The starting design is a 69-residue minibinder directed at the cell shape determination protein CcmA from Crocinitomicaceae. Every structure and binding outcome described here is computed rather than measured.

Target sequence: MFKGGNGKAAGPANSPDRLNRIVEGTSIKGDVKTDSNFRLDGTLEGTLDSTGKLVIGTTGKIVGEIVCANADIEGEIQGNIKVDGLLMIKSTAKIVGNIVAGKIGIETGAKFEGNCNMSNAPVEVTNNFVKEVEAENEEELVY

Starting design: SMSEEEEEQFRRIFNEVLENPDDDEFIFRDVRLSAQSLIRLMDAIEAALGADFLFILEGDELRIIRLDQ

The predicted pose of the binder on its target:
């Protein structure tokens, strides 16, 4: 085959392999610290400290403390979560405990019990946020 | 039970969204609803309109966005 094997597949050179994923059926007791994105479909009892984005899938559950830059929650959290930027609470999510975030998005259907405190948000984002949320909402928030 | 101020904010937001069913986005400032009241408001709006919404909280601003999917 002259096209260099399977064509222009330079392989997965641009693949996002920097994702840490814990699949359903895995349970962790302890502390997780990462500077990469993290997806949890299993269970964590302890702490999660990420400088990246956290995704808790519908089967995912964390009991304890969470610190991250941004988060999408479809599963369950019991404890405290601190998100520097956007915390997105999806329609299937259940959170019991305390939330501190720069900005919180909540879809109808989500369940929350506890306290919610906002941190100061970047001021400049407000004007661009209104315009960009309408356009970006269709792609980032709809999923 | 909700305070009188909290009840007034709940009613004001609920009525504004219901009275404008074709609007995709609503912005309310100086919102001071407890988490429990906010969840009740979200459930009430969903039930009344039969549609899904995204509520965005930043500072004292509440933005409500209709989801078309």
């Amino acid at each position: 085959m002259f096209k260099g094997g399977n064509g222009k597949a330079a392989g997965p050179a641009n693949s996002p392999d920097r994702l840490n994923r814990i699949v359903e059926g895995t349970s962790i007791k302890g502390d997780v610290k990462t500077d990469s994105n993290f997806r949890l479909d299993g269970t964590l009892e302890g702490t999660l400290d990420s400088t990246g984005k956290l995704v808790i899938g519908t089967t995912g559950k964390i009991v304890g403390e969470i610190v991250c830059a941004n988060a999408d929650i479809e599963g369950e959290i019991q404890g405290n979560i601190k998100v520097d930027g956007l915390l997105m609470i999806k329609s299937t999510a259940k959170i019991v405990g305390n939330i501190v975030a720069g900005k919180i998005g909540i879809e109808t259907g989500a369940k929350f019990e506890g306290n919610c405190n906002m941190s100061n948000a970047p001021v400049e984002v407000t004007n661009n946020f209104v315009k960009e949320v309408e356009a970006e909402n269709e792609e980032e928030l709809v999923y | 039970s909700m305070s009188e101020e909290e009840e007034e904010q709940f009613r004001r937001i609920f009525n504004e969204v219901l009275e404008n069913p074709d609007d995709d986005e609503f912005i309310f400032r100086d919102v001071r609803l407890s988490a429990q009241s906010l969840i009740r408001l979200m459930d009430a709006i969903e039930a009344a309109l039969g549609a899904d919404f995204l509520f965005i909280l930043e500072g004292d601003e509440l933005r409500i966005i209709r989801l078309d999917q």

The binder's second strand pairs with the target's edge, as Phe53, Phe55 and Leu57 form backbone hydrogen bonds to target Thr108, Ile106 and Ile104, respectively. Its second helix lies alongside, with Ala35 and Ile39 against target Phe112, and Met42 and Glu46 near target Thr108. Each design below is compared with its parent, the best design up to that point.

## Design 1: E25D and L54W

Binder Glu25 makes no lasting target contact, while Leu54 rests against target Met88, Gly105 and Ile106. For this pair, predicted binding is much lower. Trp54 also reaches target Ile89, Lys90 and Glu107, but the binder moves and its Ala35 leaves target Phe112. The indole may be too bulky to let strand and helix settle together.

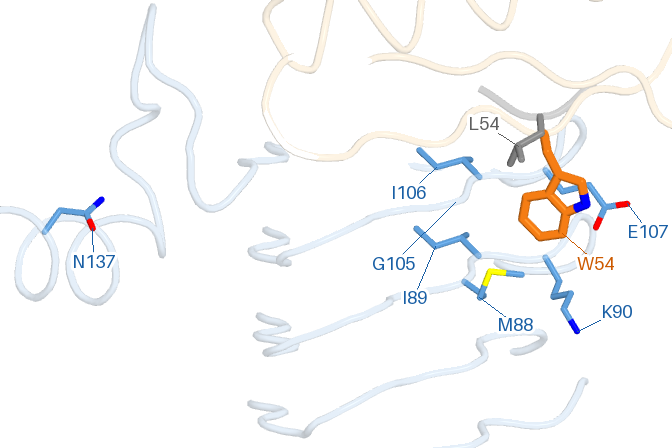
L54W near target Met88, Gly105 and Ile106, with the old side chain gray, the new one orange and target residues blue. In every panel, a dashed line is a polar contact in that particular model; the text counts only contacts that most of the models share.

## Design 2: I56Q and I65H

Binder Ile56 lies against target Lys103, and Ile65 is outside the interface. With the parent as baseline, these substitutions lower predicted affinity. Gln56 only grazes target Met88, Ile104 and Gly105, and binder Ala35 again loses target Phe112. Replacing two strand-favoring isoleucines with polar residues may weaken both packing and the binder's sheet.

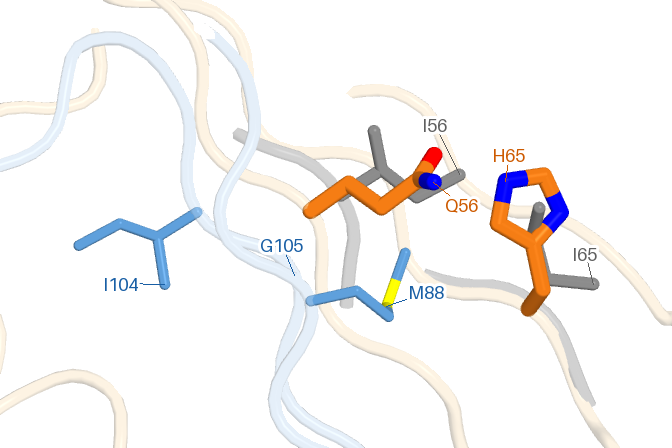
I56Q and I65H, with the parent superimposed, near target Met88, Ile104 and Gly105.

## Design 3: L54N and L57R

Binder Leu54 covers target Met88, Gly105 and Ile106, while the Leu57 side chain meets target Met118. As a result of these substitutions, much of the predicted affinity is lost. No reliable binding arrangement emerges. Removing nonpolar surface from both faces of the pairing strand is a plausible cause.

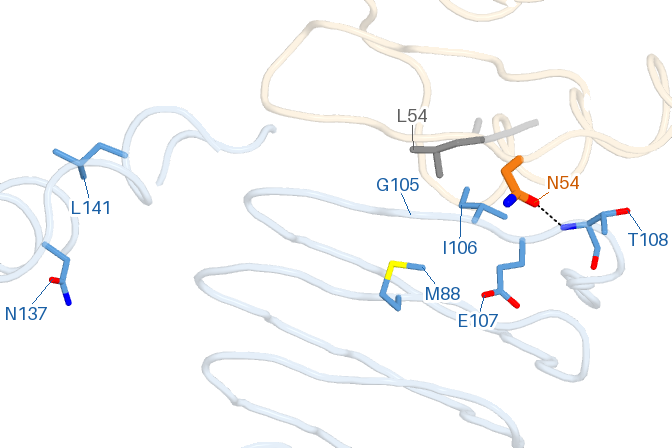
L54N near target Met88, Gly105 and Ile106.

## Design 4: E25R and L67Q

Neither binder Glu25 nor Leu67 consistently touches the target. The modelled interaction keeps about the strength of the parent. Both new residues stay clear of the target, which probably explains the tolerance, and binder Asp52 trades its hydrogen bond to target Thr108 for simple contact.

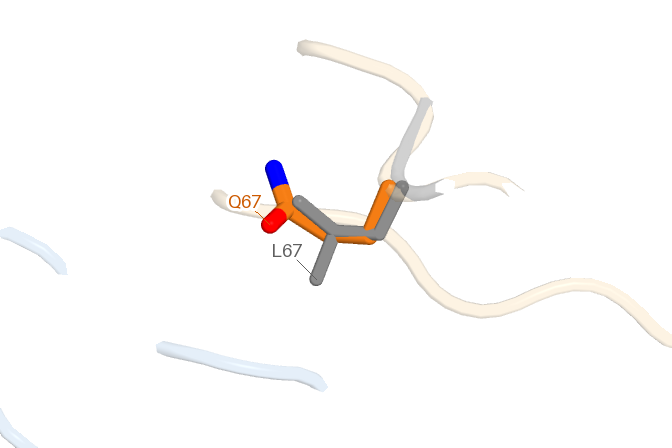
L67Q, with the parent superimposed and no target residue close enough to draw.

## Design 5: F55M and L57H

Binder Phe55 and Leu57 bond to the backbone of target Ile106 and Ile104, and Leu57 also touches target Met118. For this pair, predicted binding is far lower. These contacts all survive, so they do not explain the drop. Flexible methionine and polar histidine may support the strand less well than the original side chains.

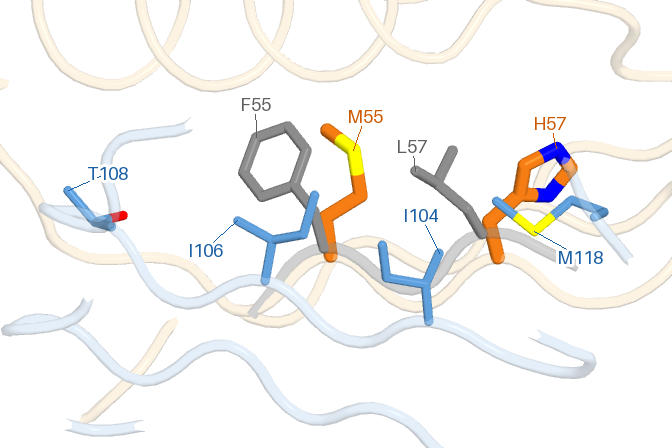
F55M and L57H beside target Ile104, Ile106, Thr108 and Met118.

## Design 6: M42Q and L57V

Binder Met42 spans target Ile106, Glu107 and Thr108, and Leu57 adjoins target Met118. These substitutions keep predicted affinity near the parent's. Gln42 loses Glu107 but hydrogen-bonds to the Ile106 backbone. Val57 keeps the strand pairing and Met118, which binder Leu38 now also reaches. Gains may be offsetting losses.

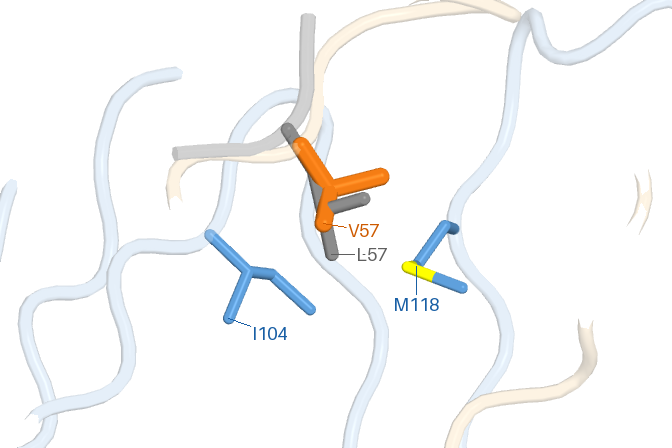
L57V, with the parent superimposed, beside target Ile104 and Met118.

## Design 7: F53R and L67F

Binder Phe53 holds target Thr108 through backbone hydrogen bonds, while Leu67 has no regular target partner. With these substitutions, a large amount of predicted affinity is lost. Arg53 retains the bonds and Phe67 reaches target Glu107, but binder Asp52 stops hydrogen-bonding to Thr108. Design 4 tolerates that same loss, so the contacts leave this result unexplained.

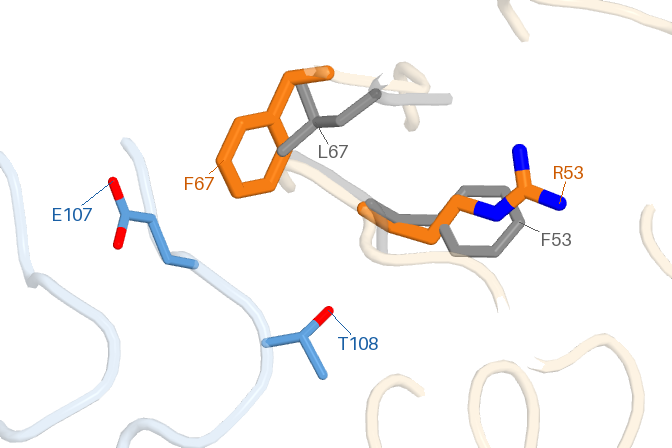
F53R and L67F, with the parent superimposed, near target Glu107 and Thr108.

## Design 8: L57V and E58A

Binder Leu57 contacts target Ile104 and Met118, and Glu58 lies against target Lys103. The modelled interaction loses strength against the parent. Val57 keeps its backbone bond but here misses Met118, while Ala58 touches Lys103 without offering an opposite charge. Valine is tolerated in design 6, which casts suspicion on E58A, although M42Q may have compensated there.

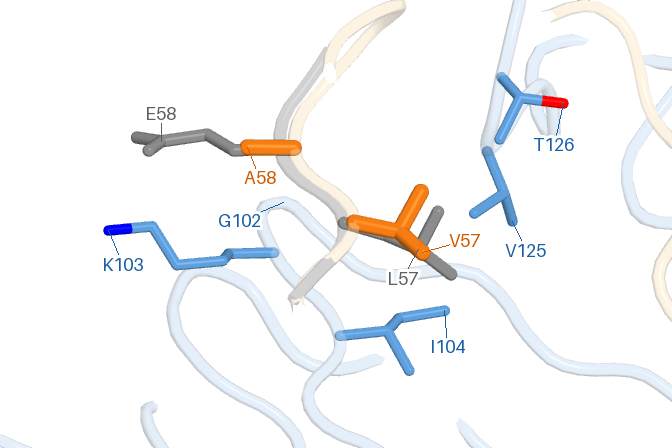
L57V and E58A, with the parent superimposed, near target Gly102, Lys103 and Ile104.

## Design 9: R32H and A35F

Binder Arg32 sits in a loop without stable target contact, and Ala35 touches only target Phe112. For this pair, predicted binding is higher, and the design becomes the parent. Phe35 extends across target Ile104, Ile106, Phe112 and Cys116, although binder Ile39 loses Phe112. His32 remains outside the interface, so filling a hydrophobic space left open by alanine is the likely benefit, though A35F is not tested alone.

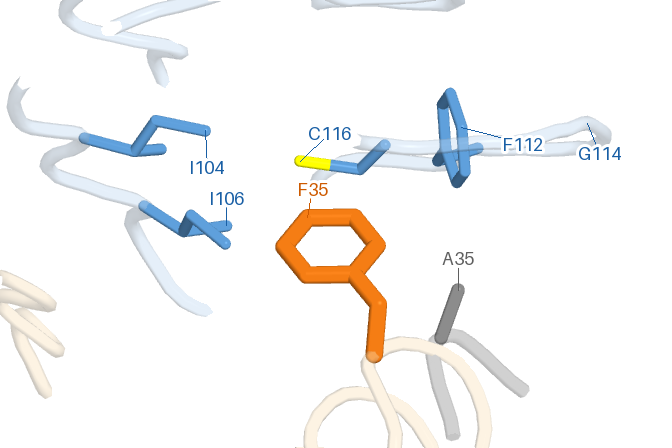
A35F among target Ile104, Ile106, Phe112 and Cys116.

## Design 10: R12E and F35L

Binder Arg12, in the first helix, does not engage the target, while Phe35 occupies the hydrophobic patch just described. Relative to the parent, these substitutions raise predicted affinity, and both are carried forward. Leu35 gives up target Ile104 but keeps Ile106, Phe112 and Cys116, and binder Gln36 and Ile39 settle against Phe112. Leucine may fill the space while letting the helix sit closer. Glu12 makes no contact, though its charge could contribute.

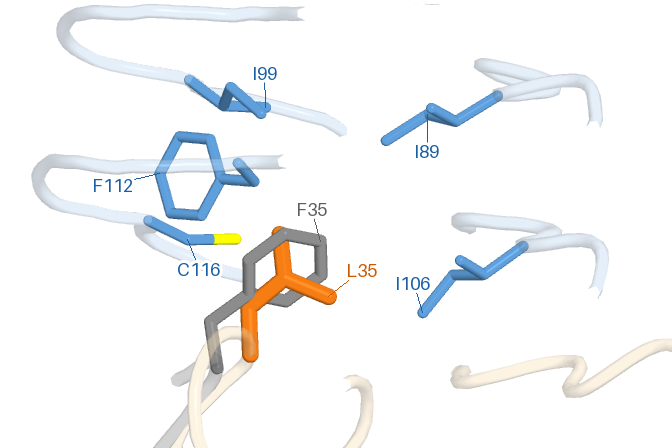
F35L, with the parent superimposed, among target Ile89, Ile99, Ile106, Phe112 and Cys116.

## Design 11: S34P and D60T

Binder Ser34 and Asp60 are loop residues with no persistent target contact. As a result of these substitutions, predicted affinity is neither gained nor lost to any clear degree. Neither replacement engages the target, and the loops apparently accommodate both.

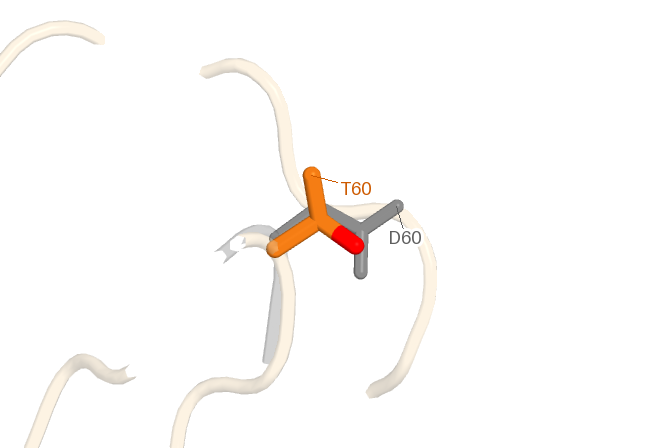
D60T, with no target residue close enough to draw.

## Design 12: L54F and E58Q

Binder Leu54 rests against target Met88, Gly105 and Ile106, and in this parent Glu58 forms a salt bridge with target Lys103. The modelled interaction loses strength against the parent. Phe54 additionally reaches target Glu107, while neutral Gln58 touches Lys103 without the salt bridge. Either change could be responsible, since aromatic bulk at 54 and charge removal at 58 have each accompanied an earlier decline.

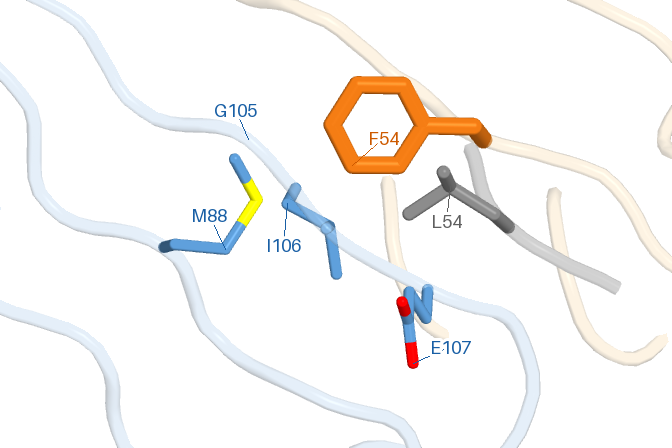
L54F beside target Met88, Gly105, Ile106 and Glu107.

## Design 13: F53Q and I56M

Binder Phe53 bonds to target Thr108 through its backbone, and Ile56 contacts target Lys103. For this pair, predicted binding is roughly steady. Gln53 preserves the bonds, suggesting that the ring is dispensable. Met56 adds target Met88 and Gly105, perhaps balancing binder Leu54's loss of target Ile106.

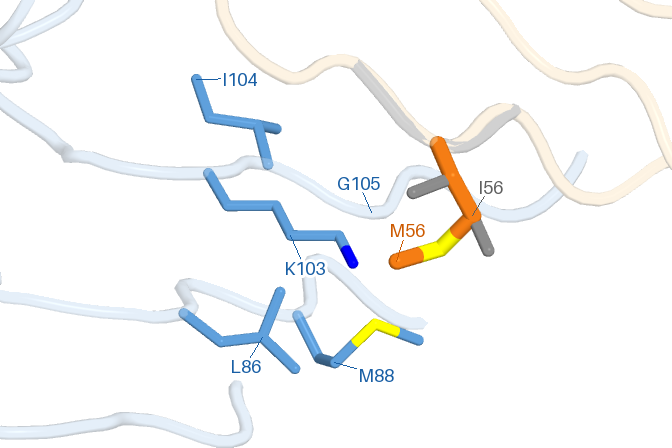
I56M, with the parent superimposed, near target Met88, Lys103 and Gly105.

## Design 14: I39R and L57Q

Binder Ile39 leans on target Phe112, and Leu57 on target Met118. Against the parent, these substitutions sharply lower predicted affinity. Arg39 gains a hydrogen bond to the Phe112 backbone and Gln57 retains the leucine's contacts, but binder Leu35 loses target Ile106 and binder Gln36 loses Phe112. Polar groups probably disturb this hydrophobic seam more than the new bond can repay.

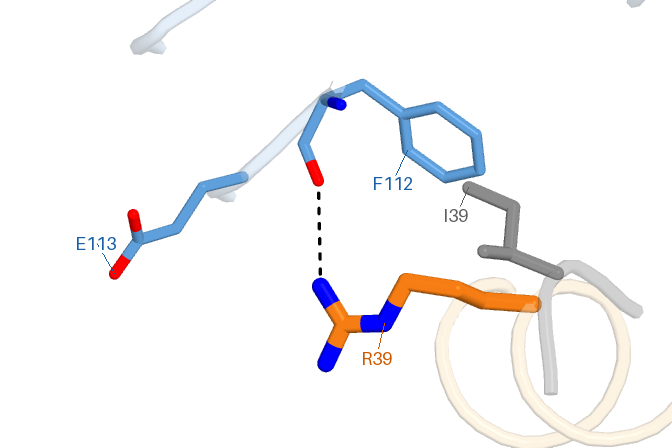
I39R, with the parent superimposed, beside target Phe112 and Glu113.

## Design 15: E5K and Q36T

Binder Glu5 is outside the interface, while Gln36 touches target Phe112. With these substitutions, predicted affinity shows no clear gain or loss. Lys5 finds no partner, and Thr36 merely brushes target Phe112 and Gly114, suggesting that position 36 is peripheral.

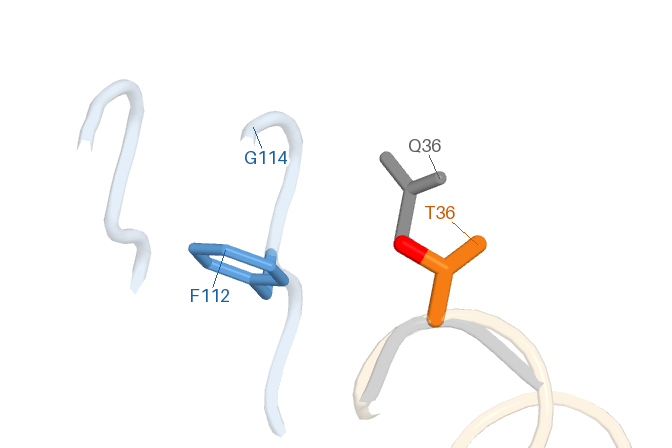
Q36T, with the parent superimposed, near target Phe112 and Gly114.

## Design 16: Q36L and E46K

Binder Gln36 and Glu46 contact target Phe112 and Thr108, respectively. The modelled interaction stays about as strong as the parent's. Leu36 only skims Phe112, and Lys46 still meets Thr108. That neutral threonine plausibly has little preference for either charge.

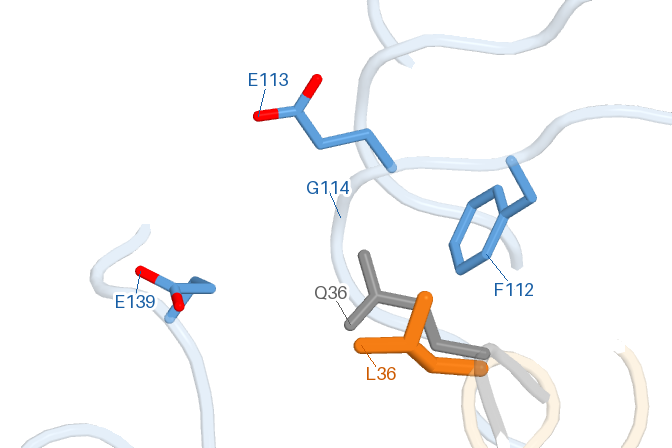
Q36L near target Phe112, Glu113 and Gly114.

## Design 17: R40Y and L57E

Binder Arg40 has no sustained target contact, while Leu57 pairs with target Ile104 and touches target Met118. For these substitutions, predicted binding is lower. Tyr40 stays out of contact, and Glu57 keeps the backbone bond but loses Met118. A carboxylate probably suits this nonpolar site poorly.

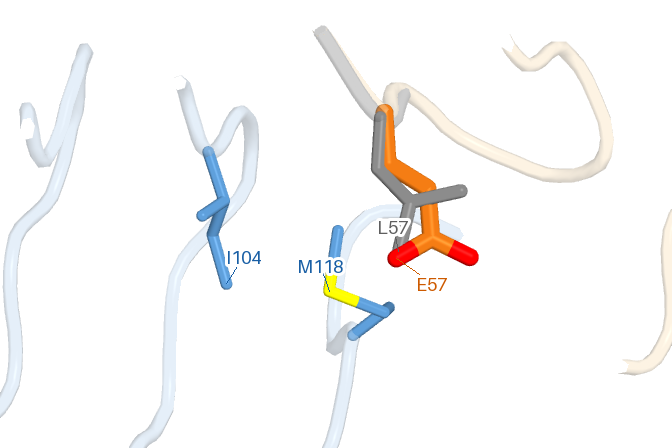
L57E beside target Ile104 and Met118.

## What the target favors

The best design overall is design 10, which differs from the start by R12E, R32H and A35L. Its interface is confidently modelled, and its predicted binding is far stronger than the starting design's.

Final design: SMSEEEEEQFREIFNEVLENPDDDEFIFRDVHLSLQSLIRLMDAIEAALGADFLFILEGDELRIIRLDQ

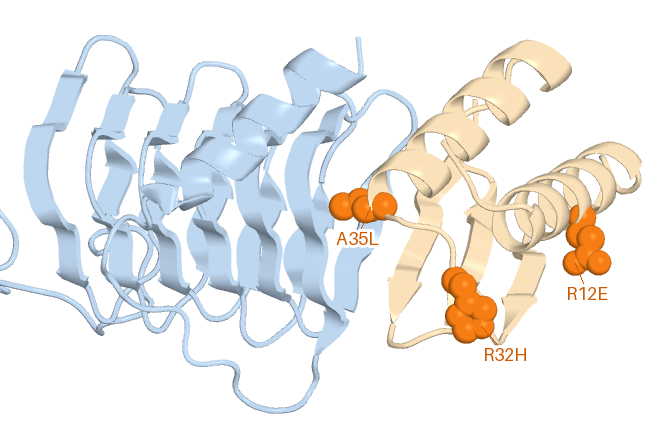
The final complex, with the target pale blue, the binder pale orange and side chains that differ from the start shown as orange spheres.

The predictions favor a strand that pairs with target Ile104, Ile106 and Thr108 through binder positions 57, 55 and 53, backed by a helix covering the adjacent hydrophobic patch. There they prefer a medium-sized nonpolar residue such as leucine at binder position 35, facing target Ile106, Phe112 and Cys116, with isoleucine at 39. On the strand they favor leucine at 54 and 57, phenylalanine at 55, isoleucine or methionine at 56, and glutamate at 58 opposite target Lys103. Binder positions 36 and 46 appear permissive, and glutamine is tolerated at 42 and 53.

Because substitutions come in pairs, these preferences remain inferences. The predictions most consistently disfavor polar or charged residues at binder position 57, aromatic bulk at 54 and loss of the negative charge at 58, and they give reason for caution with arginine at 39 or 53. Extra contacts alone do not ensure stronger predicted binding, and the favored side chains appear to be those that let strand and helix sit against the target together.